Tuning a minibinder against a DUF2147 protein

The binder covers a patch of strands and loops on a DUF2147 domain-containing protein from Spirosomataceae. One loop presents aromatic and aliphatic side chains, and polar and charged groups lie nearby.

Target sequence: MIALLLSGLSILTSFTSTAVENRIVGIWQSVDNDLRVEMYAHNGQYNGRLAWFLCADDDPPMAAQLDTENPNPALRSRPWLGMNIVEQLTYTGHDEWSGGKVYDPNSGHTFEATVRLTNPDRLIVRGFWKTPLFGRNMQFHRIAPGEKQPGELSAKK

Starting binder: MTEEERVEKVRELVLKLYEELKKEEPSAELISLEVTPTKITIKLDLGDGVEEFVNDSKEALKQLKDELKGDYFND

The predicted pose of the binder on its target:
């Protein structure tokens, strides 16, 4: 049960706010079925790590794909799998988390990020450069714990 | 405003916004701009590769008016 807010007290709003803010926590699969992002809480903000992605036939296996396009040479040997591609989101109300960044390892570019729930199981990530007009949406649906990925029947067990 | 007039206005405003941003980011180069009644596709080279941006045309007109208010719109 959510504790009551009293006049002159702010200590209990964090419980209500945390439950509302945590709605993006979970595993999300792109509507094109080519990647999954695990959204998680971190230091009062929200990050998303790359949990799975579809490999082309002539690309390295998923566990061997490296962040070679990163502009920082010191980061180029890190794996794609498990890296944070979304960082520093904060809840800004109205089912929106903003003030974050999204990294595209294909290009090595980082964009500003906002995230919005259109319903409990549909997430939209918008990455943009300088202005929202120079941006692009990526849509995700929530996946249940233990739900198998395309091709997972042979690989993940 | 007709659909065709809206498409042309959106194109004009996107180009104005690009020119303003280029003053602060000279390495950005507009590669292509496609505007239809429903969709805007913008390709920019950010200096080290091309990025593609996609927007709904009606939503973009609203955003453009907000971004360019005062300097590019009367009233």
């Amino acid at each position: 049960m959510i504790a009551l807010l009293l006049s002159g007290l702010s200590i209990l709003t964090s419980f209500t706010s945390t439950a509302v803010e945590n709605r993006i926590v979970g595993i999300w699969q792109s509507v094109d079925n080519d990647l999954r992002v695990e959204m998680y809480a971190h230091n009062g903000q929200y990050n998303g790590r790359l949990a799975w992605f579809l490999c082309a036939d002539d690309d390295p296996p998923m566990a061997a794909q490296l962040d070679t396009e990163n502009p920082n040479p010191a980061l180029r040997s890190r794996p794609w799998l498990g890296m944070n591609i979304v960082e520093q989101l904060t809840y800004t109300g109205h089912d929106e988390w903003s003030g974050g960044k999204v990294y595209d390892p294909n290009s090595g570019h980082t964009f500003e990020a906002t995230v919005r729930l259109t319903n409990p199981d549909r997430l939209i990530v918008r990455g943009f450069w300088k202005t929202p007009l120079f941006g692009r949406n990526m849509q995700f649906h929530r996946i249940a714990p233990g739900e198998k990925q395309p091709g997972e029947l042979s690989a993940k067990k | 405003m007709t659909e065709e007039e809206r498409v042309e206005k959106v194109r004009e405003l996107v180009l104005k916004l690009y020119e303003e941003l280029k003053k602060e980011e000279p390495s950005a180069e507009l590669i292509s701009l496609e505007v239809t009644p429903t969709k805007i596709t913008i390709k920019l080279d950010l200096g080290d590769g091309v990025e593609e941006f996609v927007n709904d045309s009606k939503e973009a007109l609203k955003q453009l008016k907000d971004e360019l208010k005062g300097d590019y719109f009367n009233d």

The binder has 75 residues, and every residue numbered above 100 here is the target's. All structures and binding effects are computed, since none of these binders has been made or assayed. Each variant makes one swap in the running best, initially the starting binder, and is compared with it.

1. Problem: What happens when a binder loop gains an aromatic ring through D48F? Solution: The variant ranks worse. D48 rests against the target's H109 and hydrogen bonds to it, which phenylalanine cannot do in the same way. The variant has no reliable modelled placement, so the lost bond is only a possible cause.

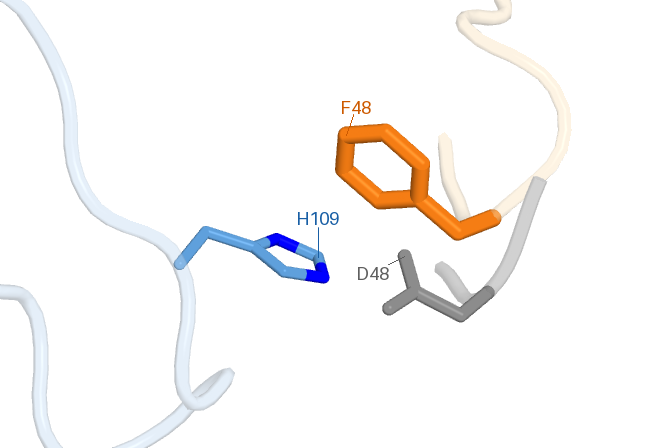
D48F beside H109, with the old side chain in gray, the new one in orange and target residues in blue. Only one of the repeated predictions is pictured each time, with dashes for its possible hydrogen bonds; some don't hold up in repeat predictions, and the text doesn't count them.

2. Problem: How does E51N, in the binder's third strand, fare? Solution: Predicted affinity is about the same. E51 hydrogen bonds to S107 and H109 and touches F111, but lies near the like-charged D104. Asparagine keeps only the F111 contact, so relief from repulsion may offset the lost bonds. Elsewhere, binder E24 gains a salt bridge to K130, while the L17 contact with L133 and the E52 backbone bond to R136 drop out.

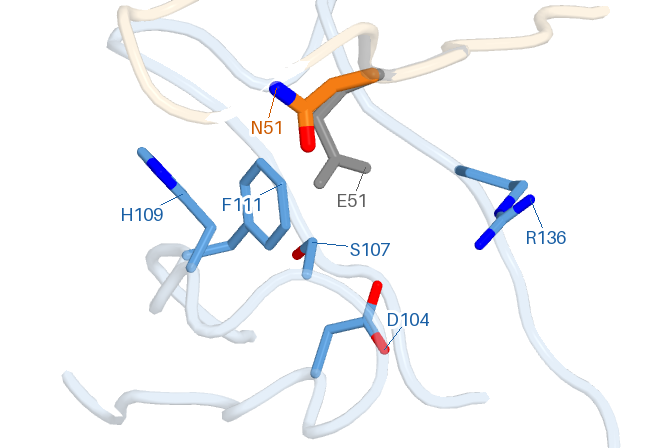
E51N with the target's D104, S107, H109, F111 and R136.

3. Problem: What does E67N do in the second helix? Solution: The ranking holds steady. Glutamate and asparagine both hydrogen bond to the target's T131, a neutral partner that does not require a charge.

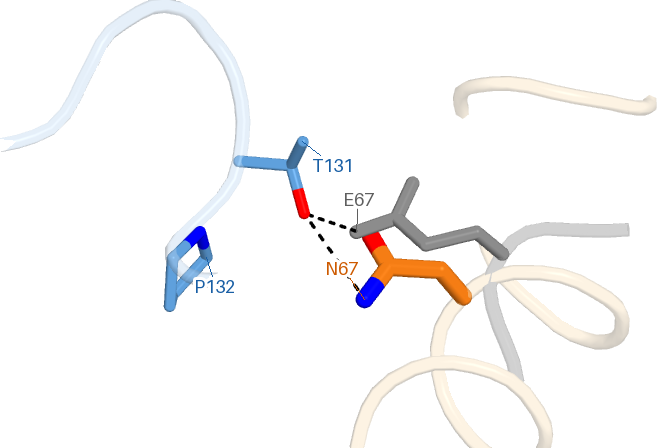
E67N near the target's T131 and P132.

4. Problem: Does shortening a third-strand side chain with E52D matter? Solution: The variant ranks about level. Position 52 bonds to the target's R136 through its backbone, and aspartate does this just as glutamate does.

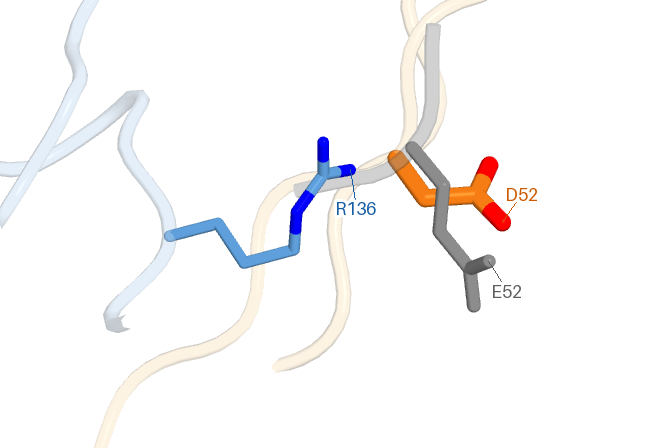
E52D beside the target's R136.

5. Problem: What follows when G49S adds a small side chain to a loop? Solution: Predicted affinity is essentially unchanged. Both glycine and serine only graze the target's H109. Binder E51 loses its hold on that histidine, again with no evident cost.

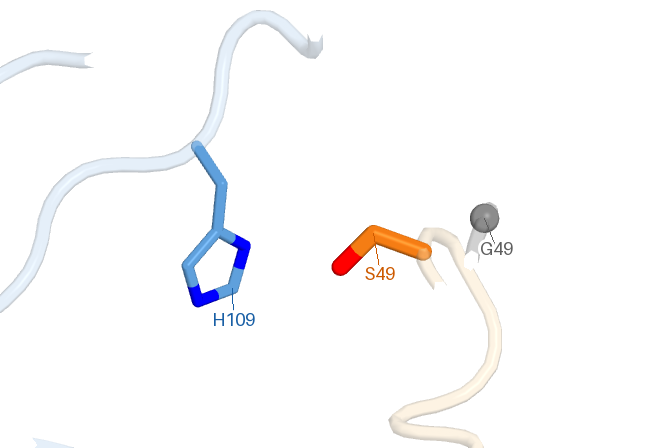
G49S near the target's H109.

6. Problem: How does E25L, in the loop after the first helix, affect the design? Solution: Predicted affinity is far lower. E25 lies against the target's W129 and K130 and forms a salt bridge with the lysine. Leucine cannot pair with that charge, a plausible cause, though the variant's position on the target is too uncertain to confirm it.

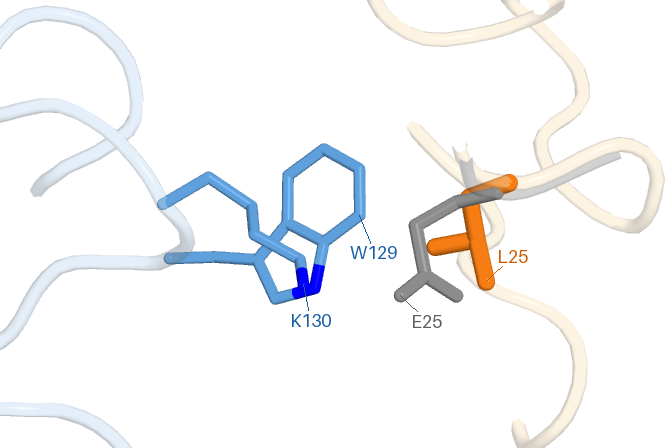
E25L near the target's W129 and K130, with the variant laid onto the earlier design's pose.

7. Problem: What comes of reversing a charge in the second helix with E67R? Solution: The variant ranks about the same. Arginine gives up the bond to T131 and finds no stable partner on the target, and binder L17 slips off L133. Taken with E67N, this suggests that position 67 contributes little.

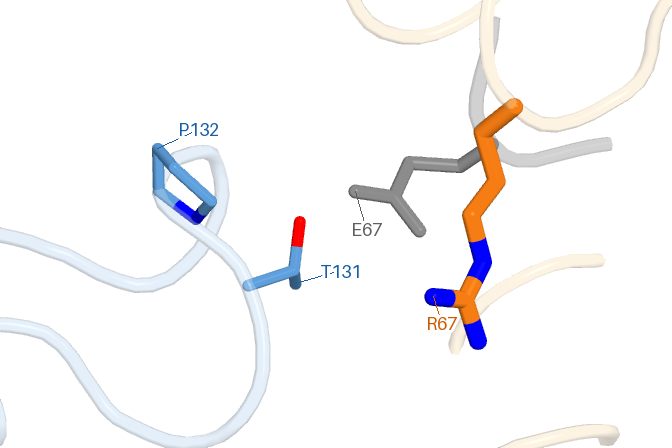
E67R near the target's T131 and P132.

8. Problem: What is the effect of N55D in the third strand? Solution: Predicted affinity hardly moves. N55 hydrogen bonds to the target's R126 and the backbone of L133, and also touches that leucine. Aspartate replaces these contacts with a salt bridge to R126, apparently an even trade.

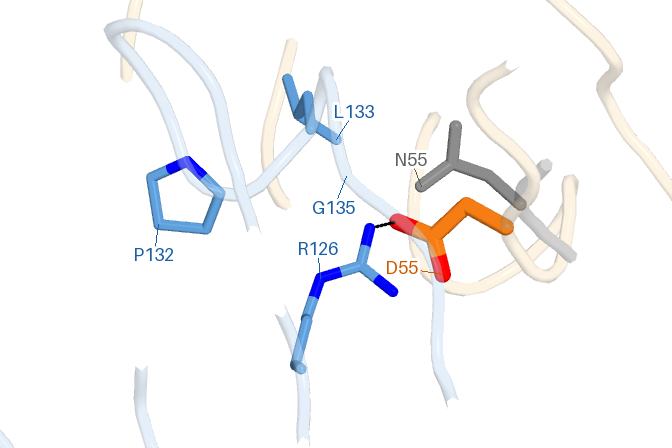
N55D with the target's R126, P132, L133 and G135.

9. Problem: How does the second helix respond to Q63F? Solution: The variant ranks better and becomes the running best. Glutamine touches only the target's P132, whereas phenylalanine spreads across R126, P132 and L133. Binder E59 also gains a salt bridge to R126 and a hydrogen bond to N137, while N55 no longer leans on L133. The ring probably suits the nonpolar proline and leucine, and the new polar links may add to the gain.

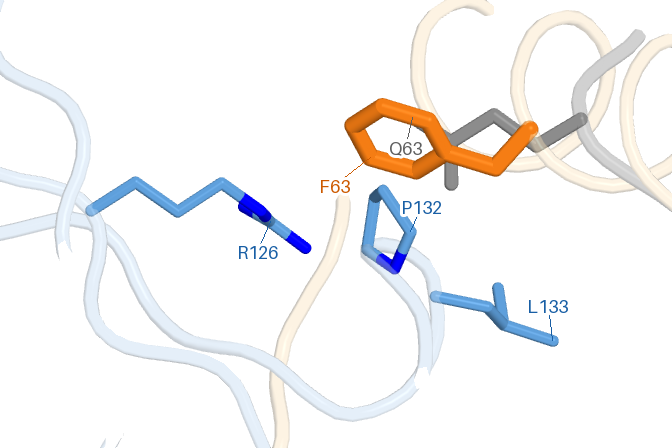
Q63F with the target's R126, P132 and L133.

10. Problem: What does A28Y do in the loop after the first helix? Solution: It ranks far worse. Alanine sits against the target's W129, and tyrosine keeps that contact and adds a hydrogen bond. The contacts do not explain the drop, though the ring may be too bulky for this spot.

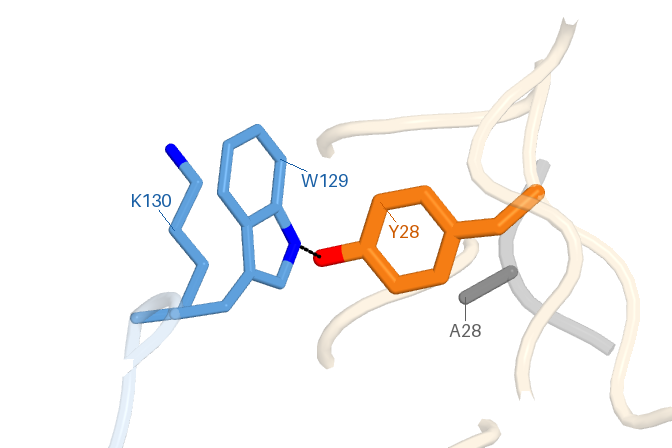
A28Y near the target's W129 and K130.

11. Problem: What happens when L21V shortens a side chain in the first helix? Solution: Predicted affinity is higher, and L21V joins Q63F in the running best. In the preceding design, leucine touches only the target's F134, while valine meets W129, K130 and F134. The smaller residue may let the target's loop settle closer. Binder E67 also gains contact with P132, and F53 loses contact with W129.

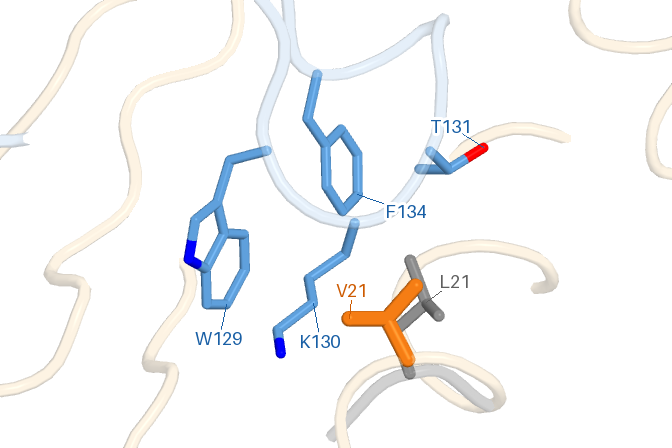
L21V with the target's W129, K130, T131 and F134.

12. Problem: How does a longer loop residue, introduced by G49Q, compare? Solution: This variant ranks worse. Where glycine barely reaches the target's H109, glutamine presses against it and forms a hydrogen bond, but binder D48 and E51 both lose their bonds to it. Since G49S disrupts the E51 bond without penalty, the added bulk or the loss of the D48 bond is the likelier cause.

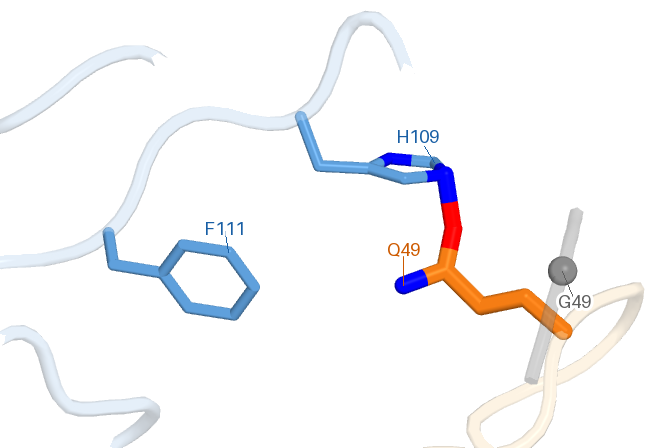
G49Q near the target's H109 and F111.

13. Problem: What results from removing a third-strand side chain with E51G? Solution: Predicted affinity is much lower. The contacts with S107, H109 and F111 vanish, and elsewhere F53 regains W129 while E67 leaves P132. E51N also lacks the hydrogen bonds yet holds its rank, so the cost more likely comes from uncovering F111 or from glycine loosening the strand.

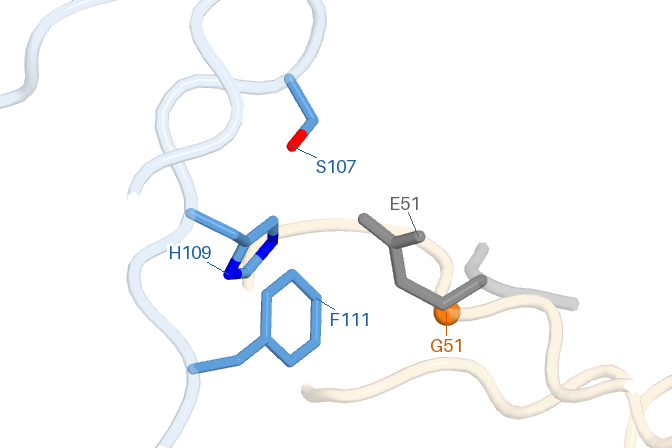
E51G with the target's S107, H109 and F111.

14. Problem: Where does E59Y, in the second helix, leave the design? Solution: It ranks far below the running best. By now E59 forms salt bridges with the target's R116 and R126 and a hydrogen bond with N137. Tyrosine makes no lasting contact, which suggests that these arginines call for a negative charge. Binder F63 also loses R126, and E67 loses T131 and P132.

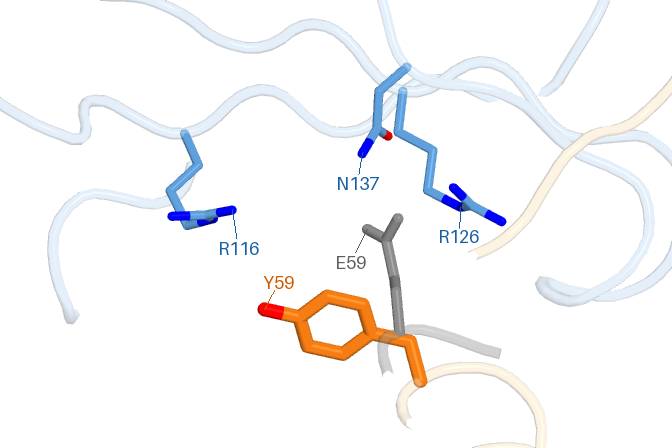
E59Y with the target's R116, R126 and N137.

15. Problem: How does the first helix take L17W? Solution: Predicted affinity is far lower. Leucine nestles against the target's T131 and L133. Tryptophan bonds to T131 and reaches F134 but leaves L133, while E59 loses its bridge to R126 and E67 loses T131 and P132. The large ring probably pushes the surrounding interface out of register.

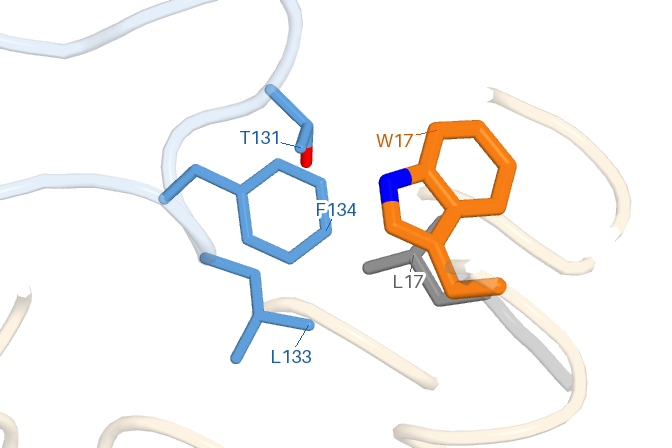
L17W with the target's T131, L133 and F134.

16. Problem: What does moving a side-chain branch with I42L do in the second strand? Solution: The ranking is about the same. Isoleucine touches the target's L133 and F134, and leucine only F134, but binder L17 picks up F134 as well. This nonpolar cluster seems able to absorb a small change of shape.

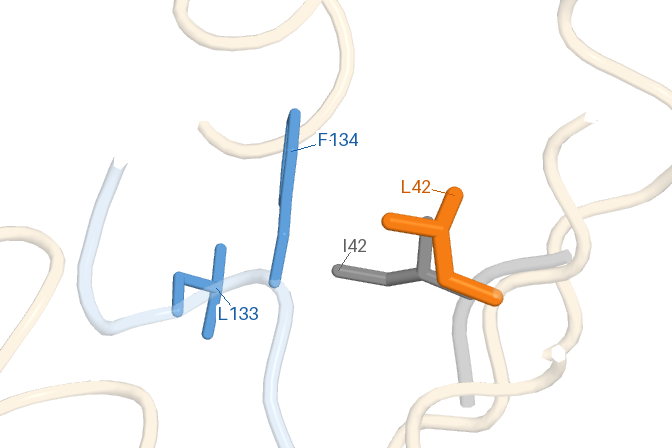
I42L beside the target's L133 and F134.

17. Problem: What is the effect of adding a hydroxyl in the third strand with F53Y? Solution: The variant ranks far worse. F53 lies against the target's F111, F134 and G135. Tyrosine loses F111, and binder E51 moves away from D104, S107 and H109. The hydroxyl may be a poor fit among these nonpolar rings.

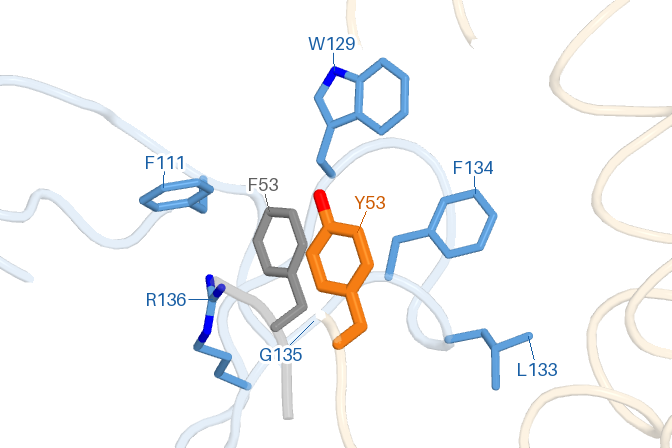
F53Y with the target's F111, W129, L133, F134, G135 and R136.

18. Problem: How does a smaller ring, from F53H, fare at the same position? Solution: Predicted affinity is much lower. Histidine stays against F134 and G135 and bonds to their backbone, but it too loses F111, while binder E67 shifts from P132 onto T131. Both swaps at this position suggest a need for a nonpolar ring that reaches F111.

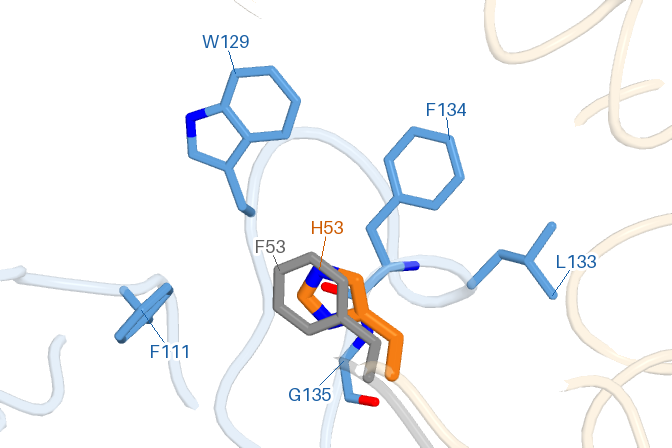
F53H with the target's F111, W129, L133, F134 and G135.

The best design overall carries Q63F and L21V. It ranks far better than the starting binder, and its interface is predicted with confidence.

Final binder: MTEEERVEKVRELVLKLYEEVKKEEPSAELISLEVTPTKITIKLDLGDGVEEFVNDSKEALKFLKDELKGDYFND

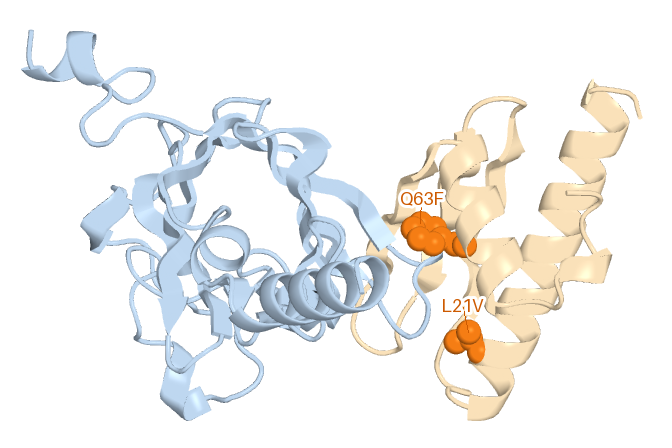
The whole final complex, with the target in pale blue, the binder in pale orange and side chains that differ from the start as orange spheres.

What does this target want from a binder? The predictions favor close nonpolar cover of its loop from W129 to F134. That means compact side chains at binder positions 17, 21 and 28 (leucine, valine and alanine), isoleucine or leucine at 42, phenylalanine at 63 over P132 and L133, and phenylalanine at 53 between F111 and F134. V14, L44, L46 and L64 complete this surface but have not been varied.

Around it, the predictions favor acidic residues: E25 for K130, E59 for R116 and R126, and D48 for H109, although the structural reasons at 25 and 48 are less certain. Position 51 does best with a side chain that reaches F111, charged or not, and position 49 with a small residue. Positions 52, 55 and 67 tolerate the polar swaps tried.

The predictions argue against large rings at 17 and 28, polar rings at 53, glycine at 51, glutamine at 49 and hydrophobic replacements for the acids at 25, 48 and 59. A new hydrogen bond is not enough by itself, as A28Y, G49Q, L17W and F53H each add one and still rank worse.